The target is an FeS cluster biogenesis domain-containing protein from Lactococcus, possibly a single domain of it.

Target sequence: MKITFDDKILAKVADFSDADLVLDFDNTIGENGRPVEGCSIGTNYRLIAINKGTVPESFDTVIDSNFAPLHFKKYGQMFLTKDMTLSEDSVRRVQLKESGEVIDSNVQILDYRQV

Starting minibinder sequence: NARRERAARIARRIRDLGREYDLEDQSAAELLAHGVTVEDFREVRDVYRELGNHVMAGAYERLVRRAQ

The predicted pose of the binder on its target:
Amino acid sequence: MKITFDDKILAKVADFSDADLVLDFDNTIGENGRPVEGCSIGTNYRLIAINKGTVPESFDTVIDSNFAPLHFKKYGQMFLTKDMTLSEDSVRRVQLKESGEVIDSNVQILDYRQV
Amino acid sequence: NARRERAARIARRIRDLGREYDLEDQSAAELLAHGVTVEDFREVRDVYRELGNHVMAGAYERLVRRAQ
Repeated sequence: MKITFDDKILAKVADFSDADLVLDFDNTIGENGRPVEGCSIGTNYRLIAINKGTVPESFDTVIDSNFAPLHFKKYGQMFLTKDMTLSEDSVRRVQLKESGEVIDSNVQILDYRQV
Repeated sequence: NARRERAARIARRIRDLGREYDLEDQSAAELLAHGVTVEDFREVRDVYRELGNHVMAGAYERLVRRAQ
């Protein structure tokens, strides 16, 4: 399972090389980079930078990428495909796509690293 | 609400199967082999739509499509 970042996404995440990256789809990472109870209302996929070494236990698998490993929850793998892309469209929205199908048209890229 | 409670039980079962068997790639066939039905996918999809969770509703809609 792999997500390929386009050049615009690579530029957006370039500053995160000293972080761990999580891919959240069930709203379980809070603004302090710590676990919270999920909410089933109105969520998008979120690519979140957190302090290195602080990935919660519930993120129990890794998705490969052309930038860094993306920590993910095993139970979510069945909602995704083998080969995906993360890209910025002409209106600056971030899209997660598979083979001609949009999984999420408004992916958020967030920096929740703490001092 | 009995309908939402049933959908939550179905979703939890599907989640547990996905974790236990390390399911990937919109694996409707493996879920069906474990006794999940297309109607189970539809019931969960419909509840996510009512809750406004369009990403998860879309995920279950793709499972419906793959299972048919």

All structures here are computed, and every judgement of binding is drawn from those models rather than from measurement.

The first mutant carries L63N, in the binder's fourth helix, and is predicted to be a large setback relative to the starting design, which serves as the reference. The leucine lies against the target's F79, whereas with asparagine the binder cannot be placed reliably on the target. A polar amide is probably a poor substitute for a hydrocarbon side chain beside this aromatic ring.

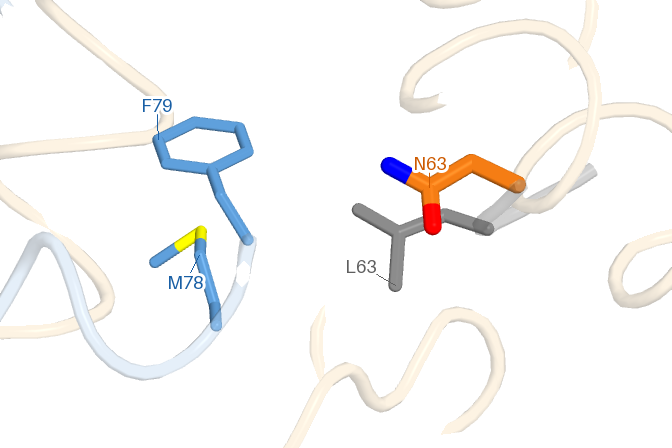
Close-up of L63N near the target's M78 and F79, with the old side chain in gray, the new one in orange and target residues in blue. The close-ups each come from a single predicted structure, whose polar contacts are dashed; the text counts only contacts that most of the models share.

Predicted affinity after L51N, in the third helix, stands about level with that of the reference. The leucine only grazes the target's S40 and I41, and the asparagine keeps no consistent contact. The same substitution as at position 63 is tolerated here, presumably because there is little packing to lose. The reference keeps L51.

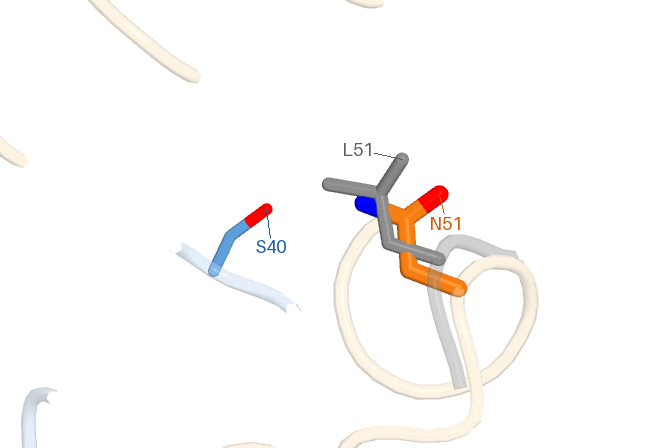
Close-up of L51N beside the target's S40.

Swap in Q26D, in the loop after the first helix, and the binder is predicted to bind more weakly. The glutamine forms main-chain hydrogen bonds with the target's M78 and L80 and rests against T81, while the aspartate has no lasting contact. The binder's neighbouring D25 also loses its main-chain bonds to the target's Q77 and L80. New contacts, from D25 to the target's T81 and from binder R62 to the backbone of target F79, evidently do not compensate.

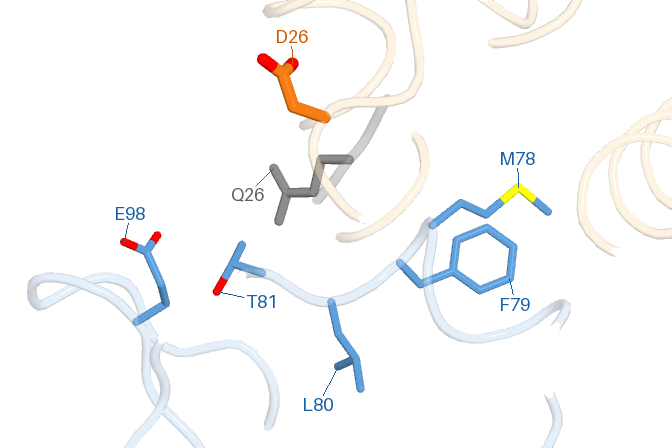
Close-up of Q26D with the target's M78, F79, L80, T81 and E98.

At the same loop position, Q26M also amounts to a predicted setback. Methionine keeps the main-chain bond to the target's M78 and leans on F79, but gives up the bond to L80 and the contact with T81. Both replacements lose these last interactions, which suggests that the glutamine side chain helps set a loop shape suited to backbone pairing. Q26 is retained.

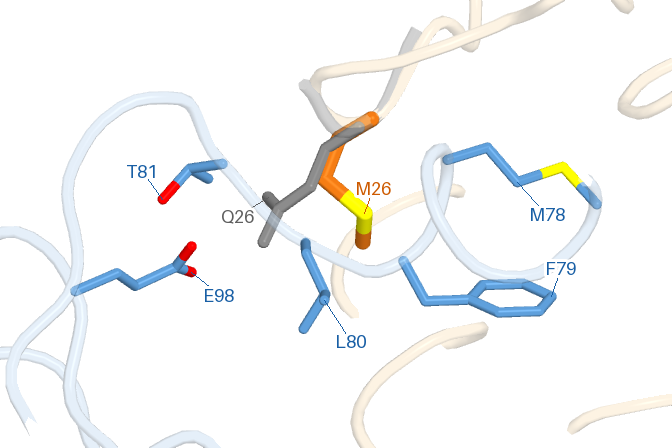
Close-up of Q26M with the target's M78, F79, L80, T81 and E98.

With R19L, in the first helix, computed affinity falls far below that of the reference. The arginine lies along the target's Y75, and the leucine mutant yields no dependable model of the complex. Leucine can in principle sit well against a tyrosine ring, so the missing feature may be the reach or the positive charge of arginine.

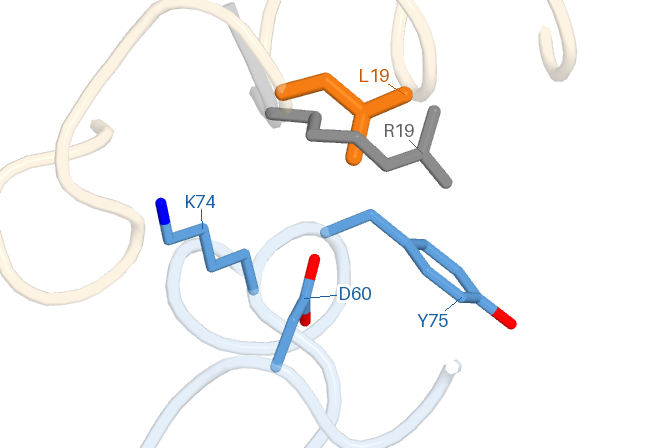
Close-up of R19L, with the mutant overlaid on the reference pose, showing the target's D60, K74 and Y75.

Introducing M56S is not the only way to probe this end of the binder, and the next mutant instead carries N53H, in the loop before the fourth helix, giving a weaker binder in the prediction. The asparagine forms a hydrogen bond with the backbone of the target's S40. Histidine bonds to the backbone of I41 instead and presses against that residue, while the binder's R62 gains a salt bridge with the target's E101. The bulkier ring may fit this target loop less well, though the contacts alone do not account for the decline.

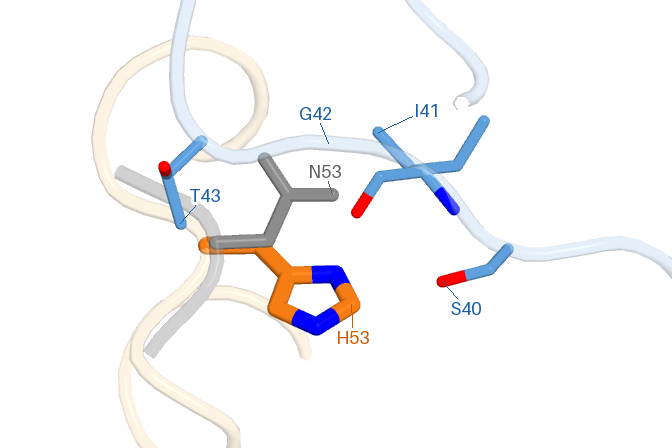
Close-up of N53H alongside the target's S40, I41, G42 and T43.

The computed verdict on M56S, in the fourth helix, is a setback. Methionine reaches the target's F25 and F79, and serine holds no regular contact with the target. A long, flexible, nonpolar side chain can mould itself to aromatic rings, and a short hydroxyl-bearing one probably leaves them less well covered.

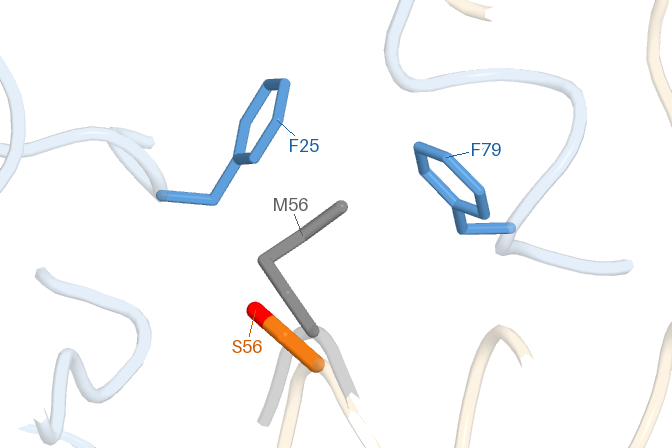
Close-up of M56S with the target's F25 and F79.

Modelled affinity after A59M, about a turn further along the helix, lies well below that of the reference. Alanine and methionine both touch the target's F79, so the identity of the partner does not explain the loss. Crowding is a plausible cause: where a methyl group already reaches the ring, a longer side chain may hold the helix away from the target.

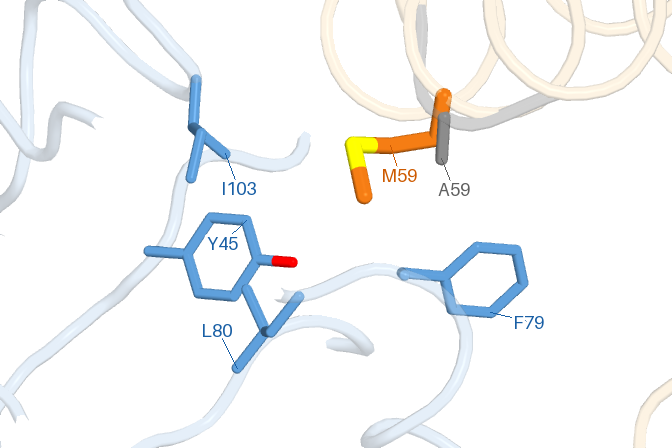
Close-up of A59M among the target's Y45, F79, L80 and I103.

Put R19K into the first helix and the binder is expected to bind much as the reference does. The arginine's contact with the target's Y75 gives way to a salt bridge between lysine and the target's D60. Taken with the leucine result, this suggests that the position favors a long, positively charged side chain, which can be useful through either partner. The reference keeps R19.

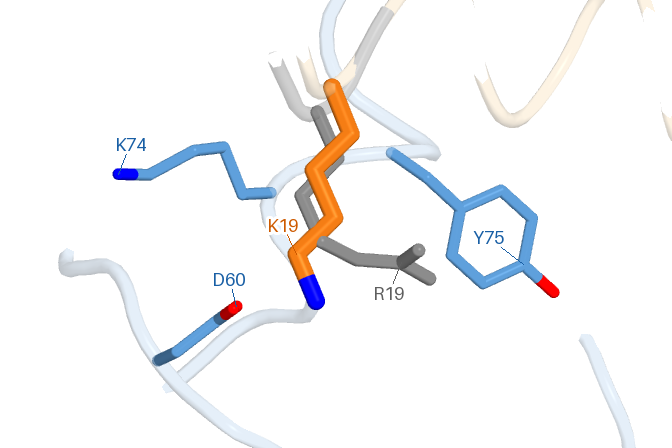
Close-up of R19K near the target's D60, K74 and Y75.

L63M, in the fourth helix, comes out as a neutral change in the prediction. Methionine preserves the leucine's contact with the target's F79 and also reaches M78, without evident benefit. Since methionine is tolerated and asparagine is not, nonpolar character seems to matter more here than exact shape. L63 stays in place.

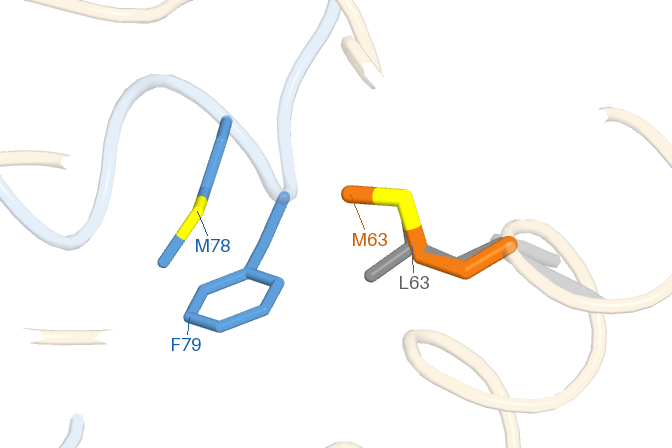
Close-up of L63M against the target's M78 and F79.

For N53S, in the loop before the fourth helix, predicted affinity is below that of the reference. The asparagine's bond to the backbone of the target's S40 is replaced by a bond to the backbone of G42 and a contact with I41, and the binder's V55 newly meets the target's N44. A larger and a smaller residue have now both shifted the bond along the target loop and fared worse, so the length and geometry of the asparagine amide appear to suit this site.

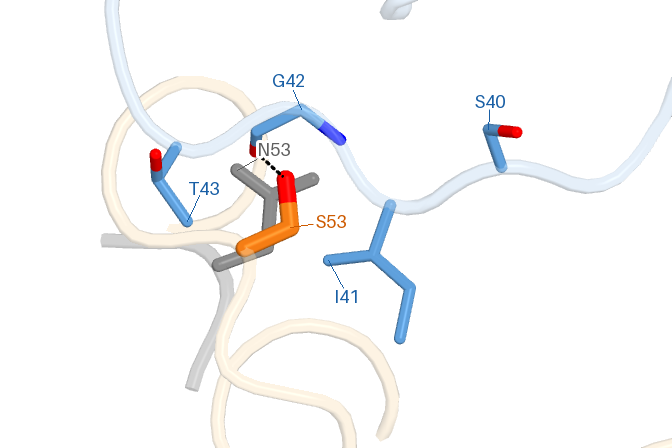
Close-up of N53S alongside the target's S40, I41, G42 and T43.

Make the change I14M, in the first helix, and the model gives a stronger binder. Both residues touch the target's M78, but unbranched methionine may adapt to it more closely than isoleucine. The surroundings also shift: the binder's R19 gains a backbone hydrogen bond to the target's K74, while binder D22 loses its bond to target Q77 and binder D25 its main-chain bonds to target Q77 and L80. Those loop bonds are thus dispensable in this setting. The mutant becomes the reference.

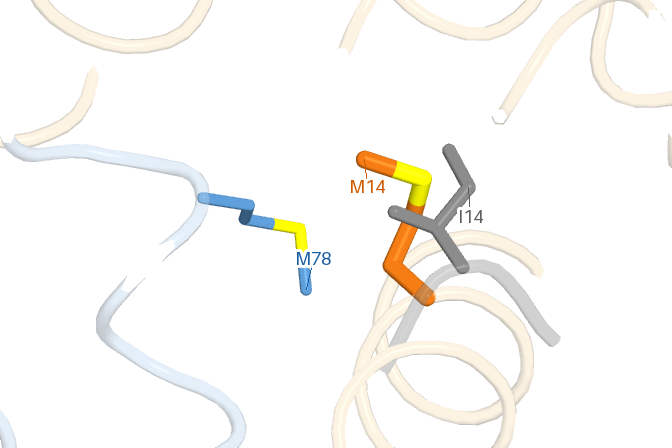
Close-up of I14M next to the target's M78.

On this background, R62L in the fourth helix registers as a severe predicted setback. The arginine in the reference forms a salt bridge with the target's E98, and with leucine no trustworthy binding arrangement emerges. The target's strands present both E98 and E101 here, and an uncharged side chain probably leaves this acidic surface without a partner it needs.

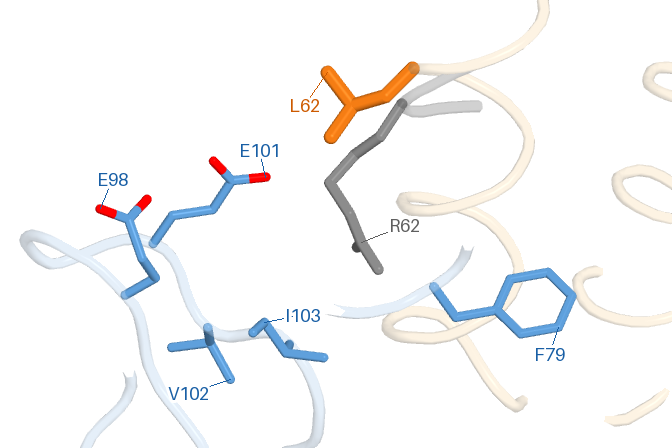
Close-up of R62L with the target's F79, E98, E101, V102 and I103.

Computed affinity after L23F, in the loop following the first helix, stands above that of the reference. The leucine now only brushes the target's Q77 and M78, whereas phenylalanine settles against M78. The broader ring probably fills space that leucine leaves open, and aromatic rings generally pair well with methionine. L23F joins I14M in the reference.

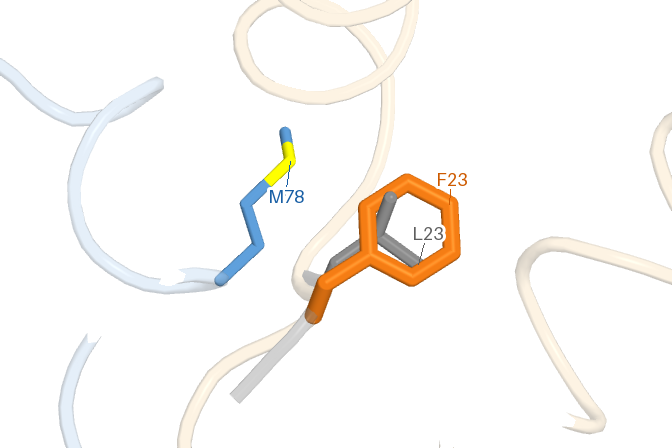
Close-up of L23F next to the target's M78.

Place R15P in the first helix and the predicted result is a weaker binder. Proline touches the target's Y75, as arginine does. The binder's M14 also reaches Y75, and its Y48 gains hydrogen bonds to the target's N27 and the backbone of T28. However, binder R19 and D22 lose their backbone bond and salt bridge, respectively, to the target's K74, and binder D25 leaves the target's K82. Proline lacks the amide hydrogen that a helix relies on, so it may distort this segment and displace the residues that follow.

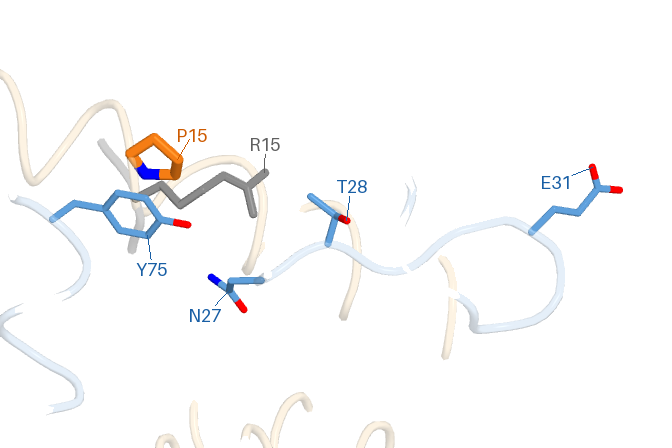
Close-up of R15P with the target's N27, T28, E31 and Y75.

R15E, at the same helical position, is a predicted improvement. Glutamate keeps the arginine's contact with the target's Y75 and adds a hydrogen bond to N27. Elsewhere, the binder's N53 forms a hydrogen bond with the target's N44, which binder V55 now also touches. A positive charge is evidently unnecessary here, and glutamate probably succeeds by offering a hydrogen-bond acceptor while, unlike proline, preserving the helix. This change is carried forward.

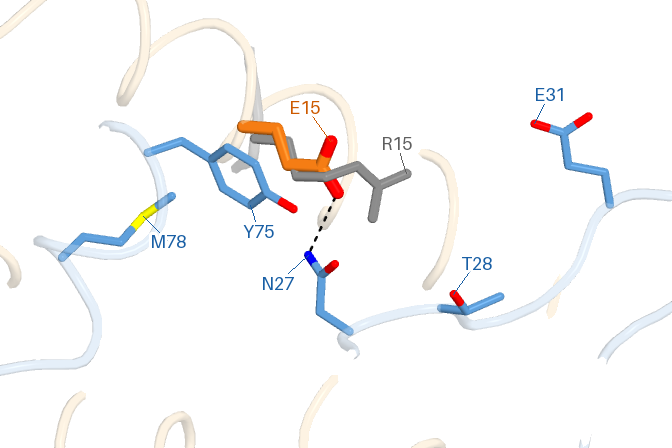
Close-up of R15E with the target's N27, T28, E31, Y75 and M78.

The best design overall combines I14M, L23F and R15E. Its interface is modelled with confidence, and it is predicted to bind far better than the starting design.

Final sequence: NARRERAARIARRMEDLGREYDFEDQSAAELLAHGVTVEDFREVRDVYRELGNHVMAGAYERLVRRAQ

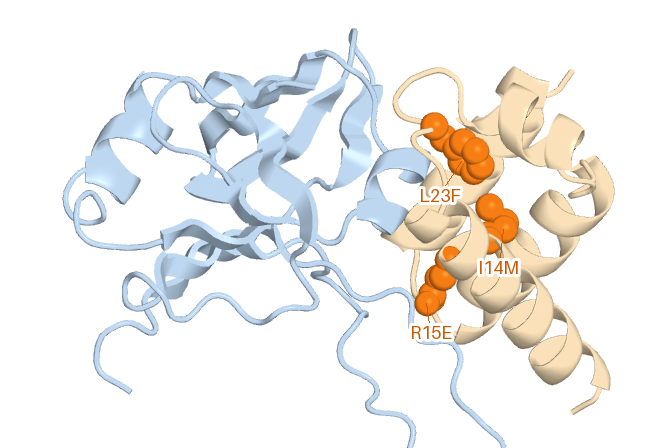
The whole final complex, with the target in pale blue, the binder in pale orange and the side chains that differ from the start as orange spheres.

For this target, the predictions favor a binder that encloses the helical residues M78 and F79 in nonpolar side chains of suitable size. The target's M78 is best served by methionine at binder position 14 and phenylalanine at 23, with S27 and L31 of the binder also in contact. The target's F79 calls for a long nonpolar residue at 56, a small one at 59 and leucine or methionine at 63, alongside the binder's Y60.

Around this core, the models favor specific polar partners. Arginine at binder position 62 pairs with the target's E98, and the binder's R65 and R66, though untested, add salt bridges to the target's E101 and E98. Position 19 takes arginine or lysine, and glutamate at 15 links the target's Y75 and N27. Asparagine at 53 and glutamine at 26 are preferred over the replacements tried, although the latter was tested only before the loop contacts shifted. Position 51 appears tolerant in the starting design.

The predictions argue against polar residues at 56 or 63, added bulk at 59, leucine in place of the positive charge at 19 or 62, and proline at 15 within the first helix.